The target is a CheW-like domain from a Deinococcus protein, and the site is a largely nonpolar surface formed by strands and their neighboring loops. The binder is a 64-residue minibinder with three helices.

Target: MTRLERRAARLAAPLDAQRPPVNALLLRVAGEEYAAPLAQLLEILPANLTALPRTAPHVAGLQVVRGELLGVLRADVLLTGRAHPPPRPGRVLVTAAGAGTCGLLVDDATDLVWVDDQLQPAPFHSPGVSGLTAAGLAVLDLHRLLHALPAPWRPAP

Starting binder: MKKLSEKEQILEAFRIILETIEDKKFKKGFKKFWDQGPEFTTLSEFIEWLKEIKKILDKGEFEN

The site includes the target's loop from T50 to H58, strand residues such as V59, L62, V64 and L69, and a second loop around W153. The structures here are computed, as is every judgment of whether a change helps, harms or preserves binding. Each variant is built from and compared with the reference, the best design so far.

## Variant 1: A13V, I47M, L57Y

In the starting binder, A13 grazes the target's L69, I47 rests against its T50 and V64, and L57 meets its P53. The variant underperforms in silico. With no reliable pose to inspect, the loss cannot be traced to any one replacement.

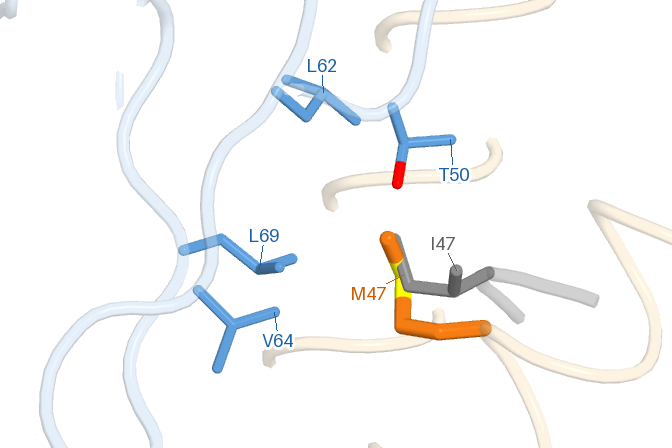
I47M beside target T50, L62, V64 and L69, with the old side chain gray, the new one orange and target residues blue. Dashes in these pictures mark polar contacts in a single prediction; the text goes by what most predictions agree on, which may be fewer bonds.

## Variant 2: E19K, F26V, E61D

Binder E19 lies against target P152, F26 against target R54, and E61 has no lasting contact. These replacements are predicted to boost binding greatly, and become part of the reference.

Neither K19 nor D61 holds a steady contact, while V26 still meets R54. Binder D23 gains a salt bridge to that arginine, and binder K54 leaves target P53. The smaller valine may let the charges approach, though its effect is not isolated.

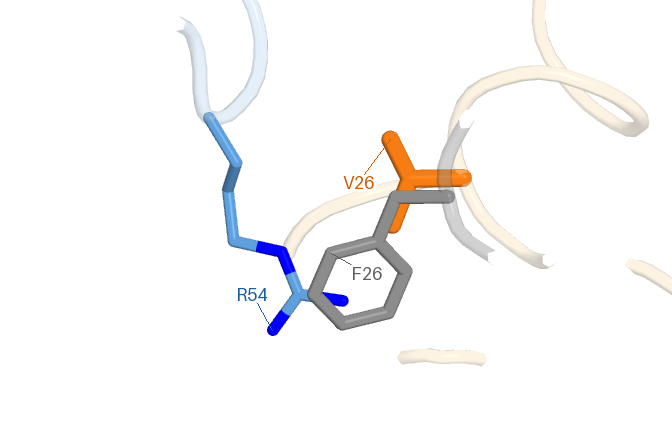
F26V next to target R54.

## Variant 3: I21L, E22H, I47T

In the binder's first loop, I21 brushes target P53 through T55 and E22 touches target A56. On helix 3, I47 covers target T50 and V64. The variant underperforms badly in silico.

L21 settles against P53 and T55, and H22 keeps A56, but T47 loses V64. Binder L43 picks up V64, while binder T20 and F30 lose target V59 and P53. Weaker nonpolar packing may contribute.

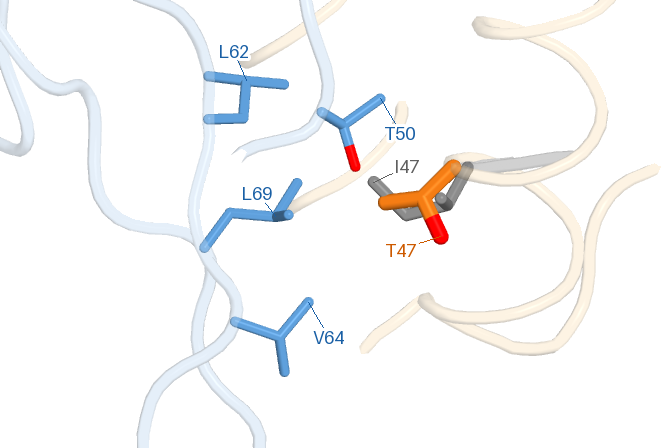
I47T among target T50, L62, V64 and L69.

## Variant 4: E22Q

This replacement removes the charge from binder E22, which sits against target A56. Predicted binding is essentially unchanged, and the reference stays. Q22 keeps A56 and adds a backbone-to-backbone hydrogen bond with target R54, so the charge seems dispensable.

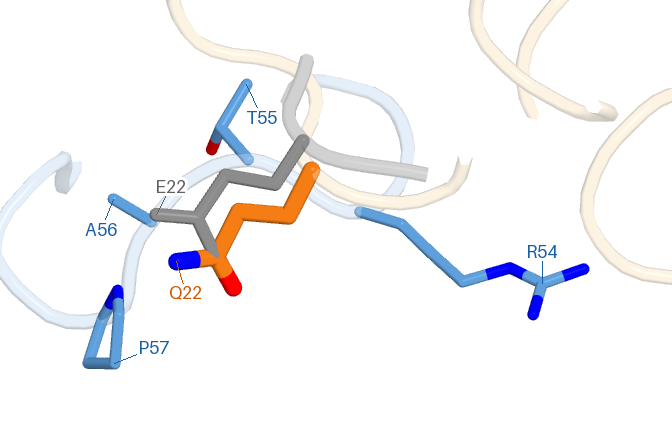
E22Q alongside target R54, T55, A56 and P57.

## Variant 5: I16W

Binder I16, on helix 1, leans on target W153. Tryptophan here is predicted to strengthen binding substantially, and is carried forward.

W16 retains W153, reaches target V59, L62, G71 and L73, and hydrogen bonds to the backbone of target A151. Binder A13 also gains W153. The large indole ring probably fills nonpolar space that isoleucine cannot reach, while its NH offers a donor for the backbone carbonyl.

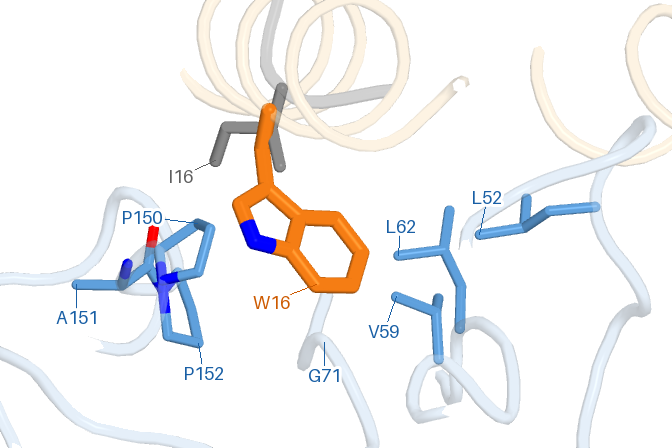
I16W with target V59, L62, G71 and A151.

## Variant 6: D23E

Binder D23 now makes only glancing contact with target R54. Lengthening it by one carbon is predicted to diminish binding sharply, and no dependable pose emerges. The contacts do not explain this, although aspartate may help shape the binder's loop.

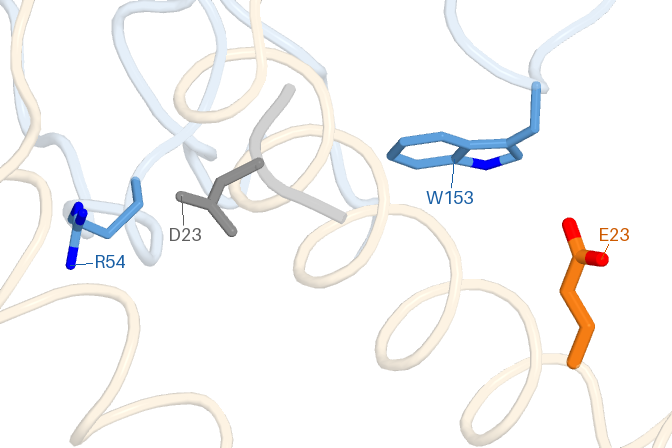
D23E, overlaid on the reference pose, with target R54 and W153.

## Variant 7: E12V, T20N, L43I

Binder E12 touches target W153. T20 contacts target T55 and V59 and shares a backbone hydrogen bond with A56, while L43 lies along target G67, E68 and L69. This variant outperforms in silico and becomes the reference.

V12 stays on W153, a natural partner for a nonpolar side chain. N20 preserves threonine's contacts and adds a hydrogen bond to the target's A151 backbone, and I43 gives up G67. Binder A13 also gains target L62. The added bond is a plausible contributor, but the credit belongs to the set.

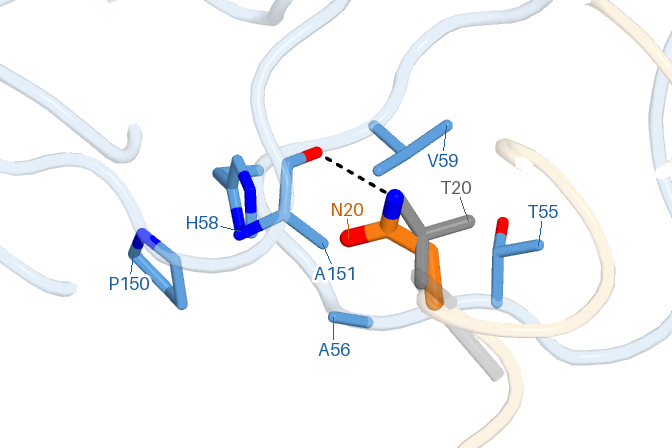
T20N with target T55, A56, V59 and A151.

## Variant 8: I21K, I47T, L57M

Binder I21 skims target P53 through T55, I47 contacts target T50 and V64, and L57 rests on target P53. Together the replacements are predicted to weaken binding severely, leaving the pose uncertain. Two isoleucines give way to polar residues, which may cost packing at the interface or within the binder.

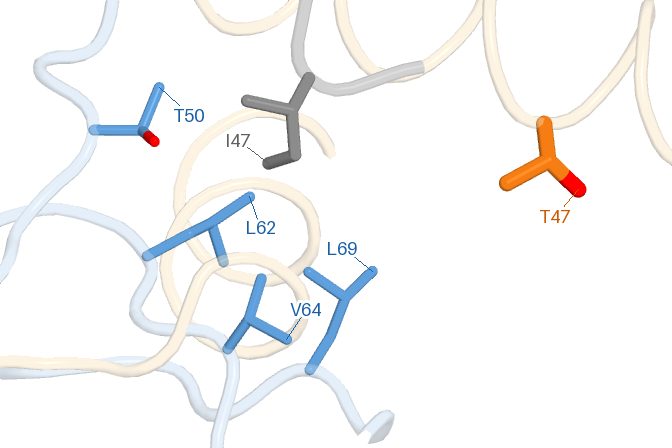
I47T, overlaid on the reference pose, with target T50, L62, V64 and L69.

## Variant 9: K19T

In the current reference, binder K19 touches target A151. Threonine performs about equally in silico and is not adopted. It makes the same contact, suggesting that neither lysine's length nor its charge is needed.

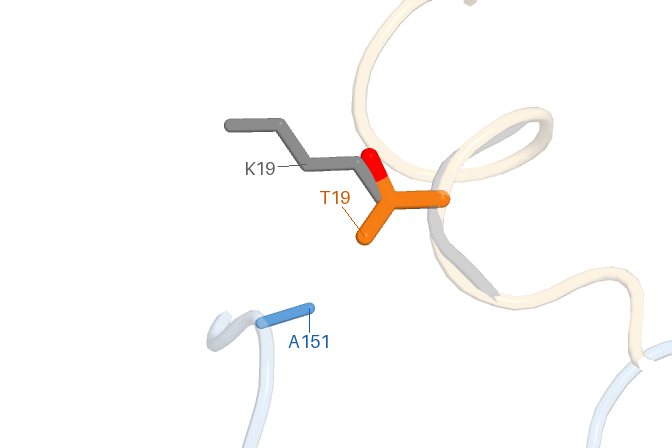
K19T next to target A151.

## Variant 10: W16M, N20W, I47S

Binder W16 spans target V59, L62, G71 and W153, N20 contacts target T55, A56 and V59, and both hydrogen bond to target A151. I47 covers target T50 and V64. The variant is predicted to diminish binding greatly.

M16 reaches only P152 and W153. W20 gains target L52 and W153, but both bonds to A151 disappear, and S47 scarcely reaches the target. A tryptophan one helical turn away apparently cannot make up for these combined losses.

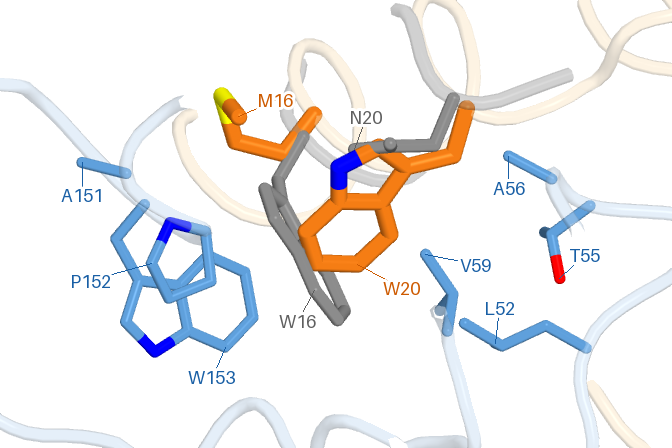
N20W and W16M with target L52, T55, V59, A151 and W153.

## Variant 11: D58Q

Binder D58, on helix 3, only brushes target P53 and R54. Glutamine underperforms in silico and has no persistent target contact. Losing a negative charge near R54 may matter, though the contacts do not establish this.

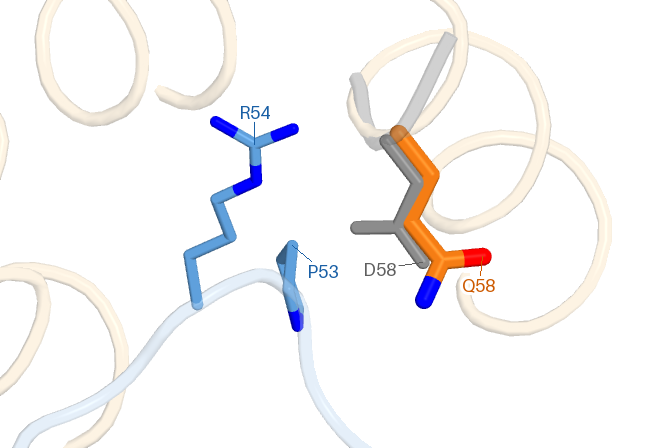
D58Q near target P53 and R54.

## Variant 12: F30P, I47V, D58F

Binder F30 presses on target P53, I47 on target T50 and V64, and D58 lies at the fringe of target P53 and R54. Binding is predicted to weaken drastically, with no trustworthy pose. Proline could disrupt helix 2, and the aspartate's charge is again removed, but these effects cannot be separated.

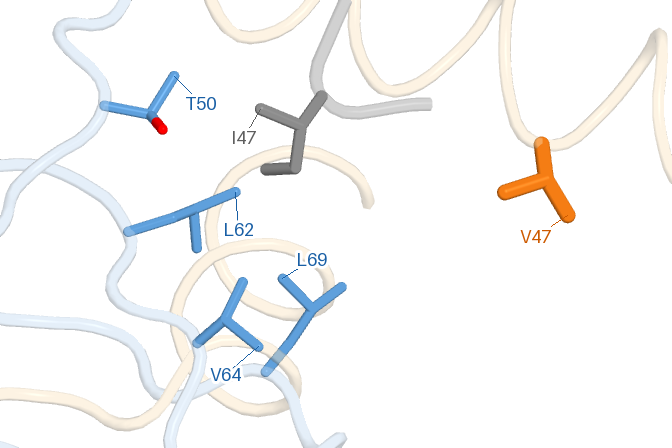
I47V, overlaid on the reference pose, with target T50, L62, V64 and L69.

## Variant 13: Q9R, I21K, L57A

Binder Q9 contacts target E68 and hydrogen bonds to the backbone of target L69. I21 skims target P53 through T55, and L57 meets P53. The variant underperforms by a wide margin in silico and cannot be placed confidently. Losing glutamine's bond or the nonpolar bulk of I21 and L57 could each contribute.

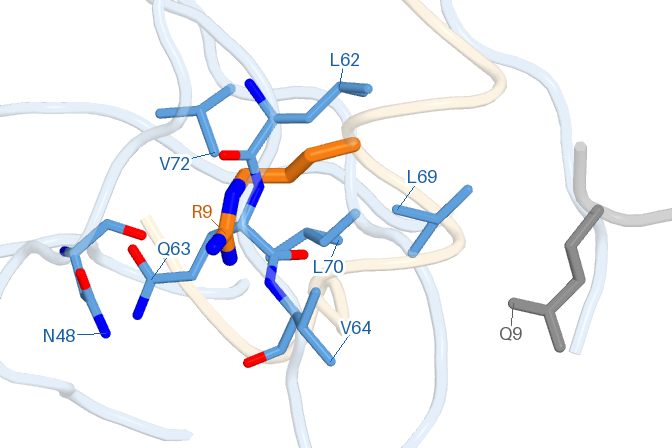
Q9R, overlaid on the reference pose, with target L62, V64, L69 and V72.

## Variant 14: I10M, W16R, I47Q

Binder I10 grazes target L69, W16 occupies the space around target V59, L62 and W153, and I47 covers target T50 and V64. The combination is predicted to diminish binding steeply, and its pose is unresolved. Arginine and glutamine are likely poor matches for these largely nonpolar patches.

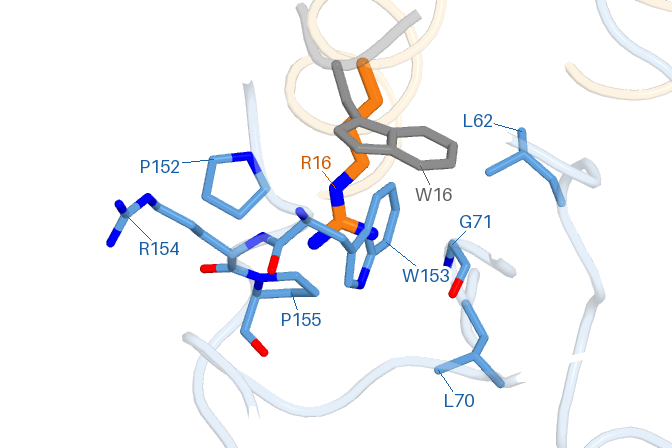
W16R, overlaid on the reference pose, with target L62, G71, P152 and W153.

## Variant 15: K54V

Binder K54 runs along target A51 and L52. Valine leaves predicted binding about level, so lysine stays. V54 contacts L52 and P53, and binder W16, I21 and V26 gain contacts on the same target loop. Extra contacts need not mean a better design.

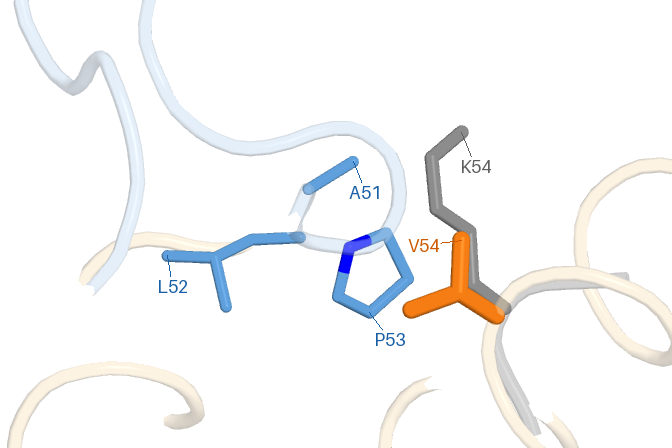
K54V with target A51, L52 and P53.

## Variant 16: I47V

Binder I47, against target T50 and V64, is shortened by one carbon. The variant matches the reference in silico and is not kept. V47 holds T50 but loses V64, so that contact seems expendable. The large drop in variant 12 therefore probably involves F30P, D58F or both.

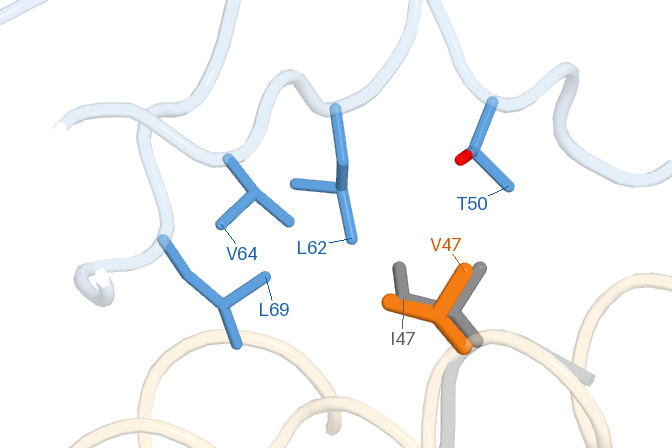
I47V among target T50, L62, V64 and L69.

## The resulting design

The best design is variant 7, which carries E12V, I16W, E19K, T20N, F26V, L43I and E61D. It far outperforms the starting binder in silico, with a confidently predicted interface.

Final binder: MKKLSEKEQILVAFRWILKNIEDKKVKKGFKKFWDQGPEFTTISEFIEWLKEIKKILDKGDFEN

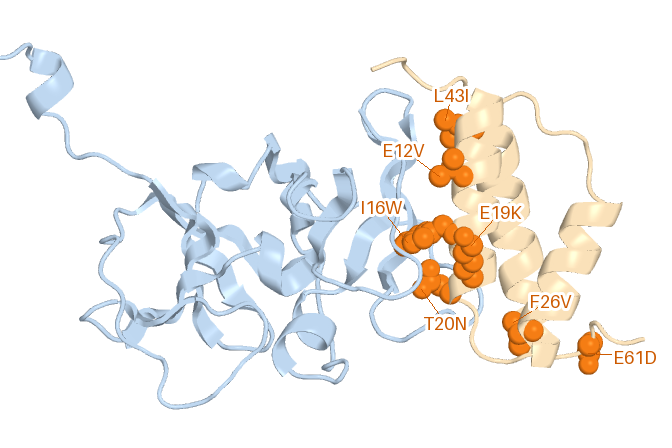
The final complex, with the target pale blue, the binder pale orange and side chains that differ from the start as orange spheres.

## What this target favors

The predictions most clearly favor tryptophan at binder position 16, filling the nonpolar space by target V59, L62 and W153 and bonding to the A151 backbone. Around it, the best design has small nonpolar residues at 12 and 13, and amides at 9 and 20 that bond to the target backbone, though none was tested alone.

Nonpolar binder residues supply much of the remaining interface: I17 on target L52, F30 and L57 on target P53, and I43 and F46 on target L69. Binder position 47 accepts isoleucine or valine, while 19, 22 and 54 each tolerate the single replacement tried.

The predictions favor keeping aspartate at binder positions 23 and 58, despite their faint contacts. They also suggest avoiding polar residues at 47, lysine at 21, arginine at 16 and proline in helix 2, although these appear only alongside other replacements.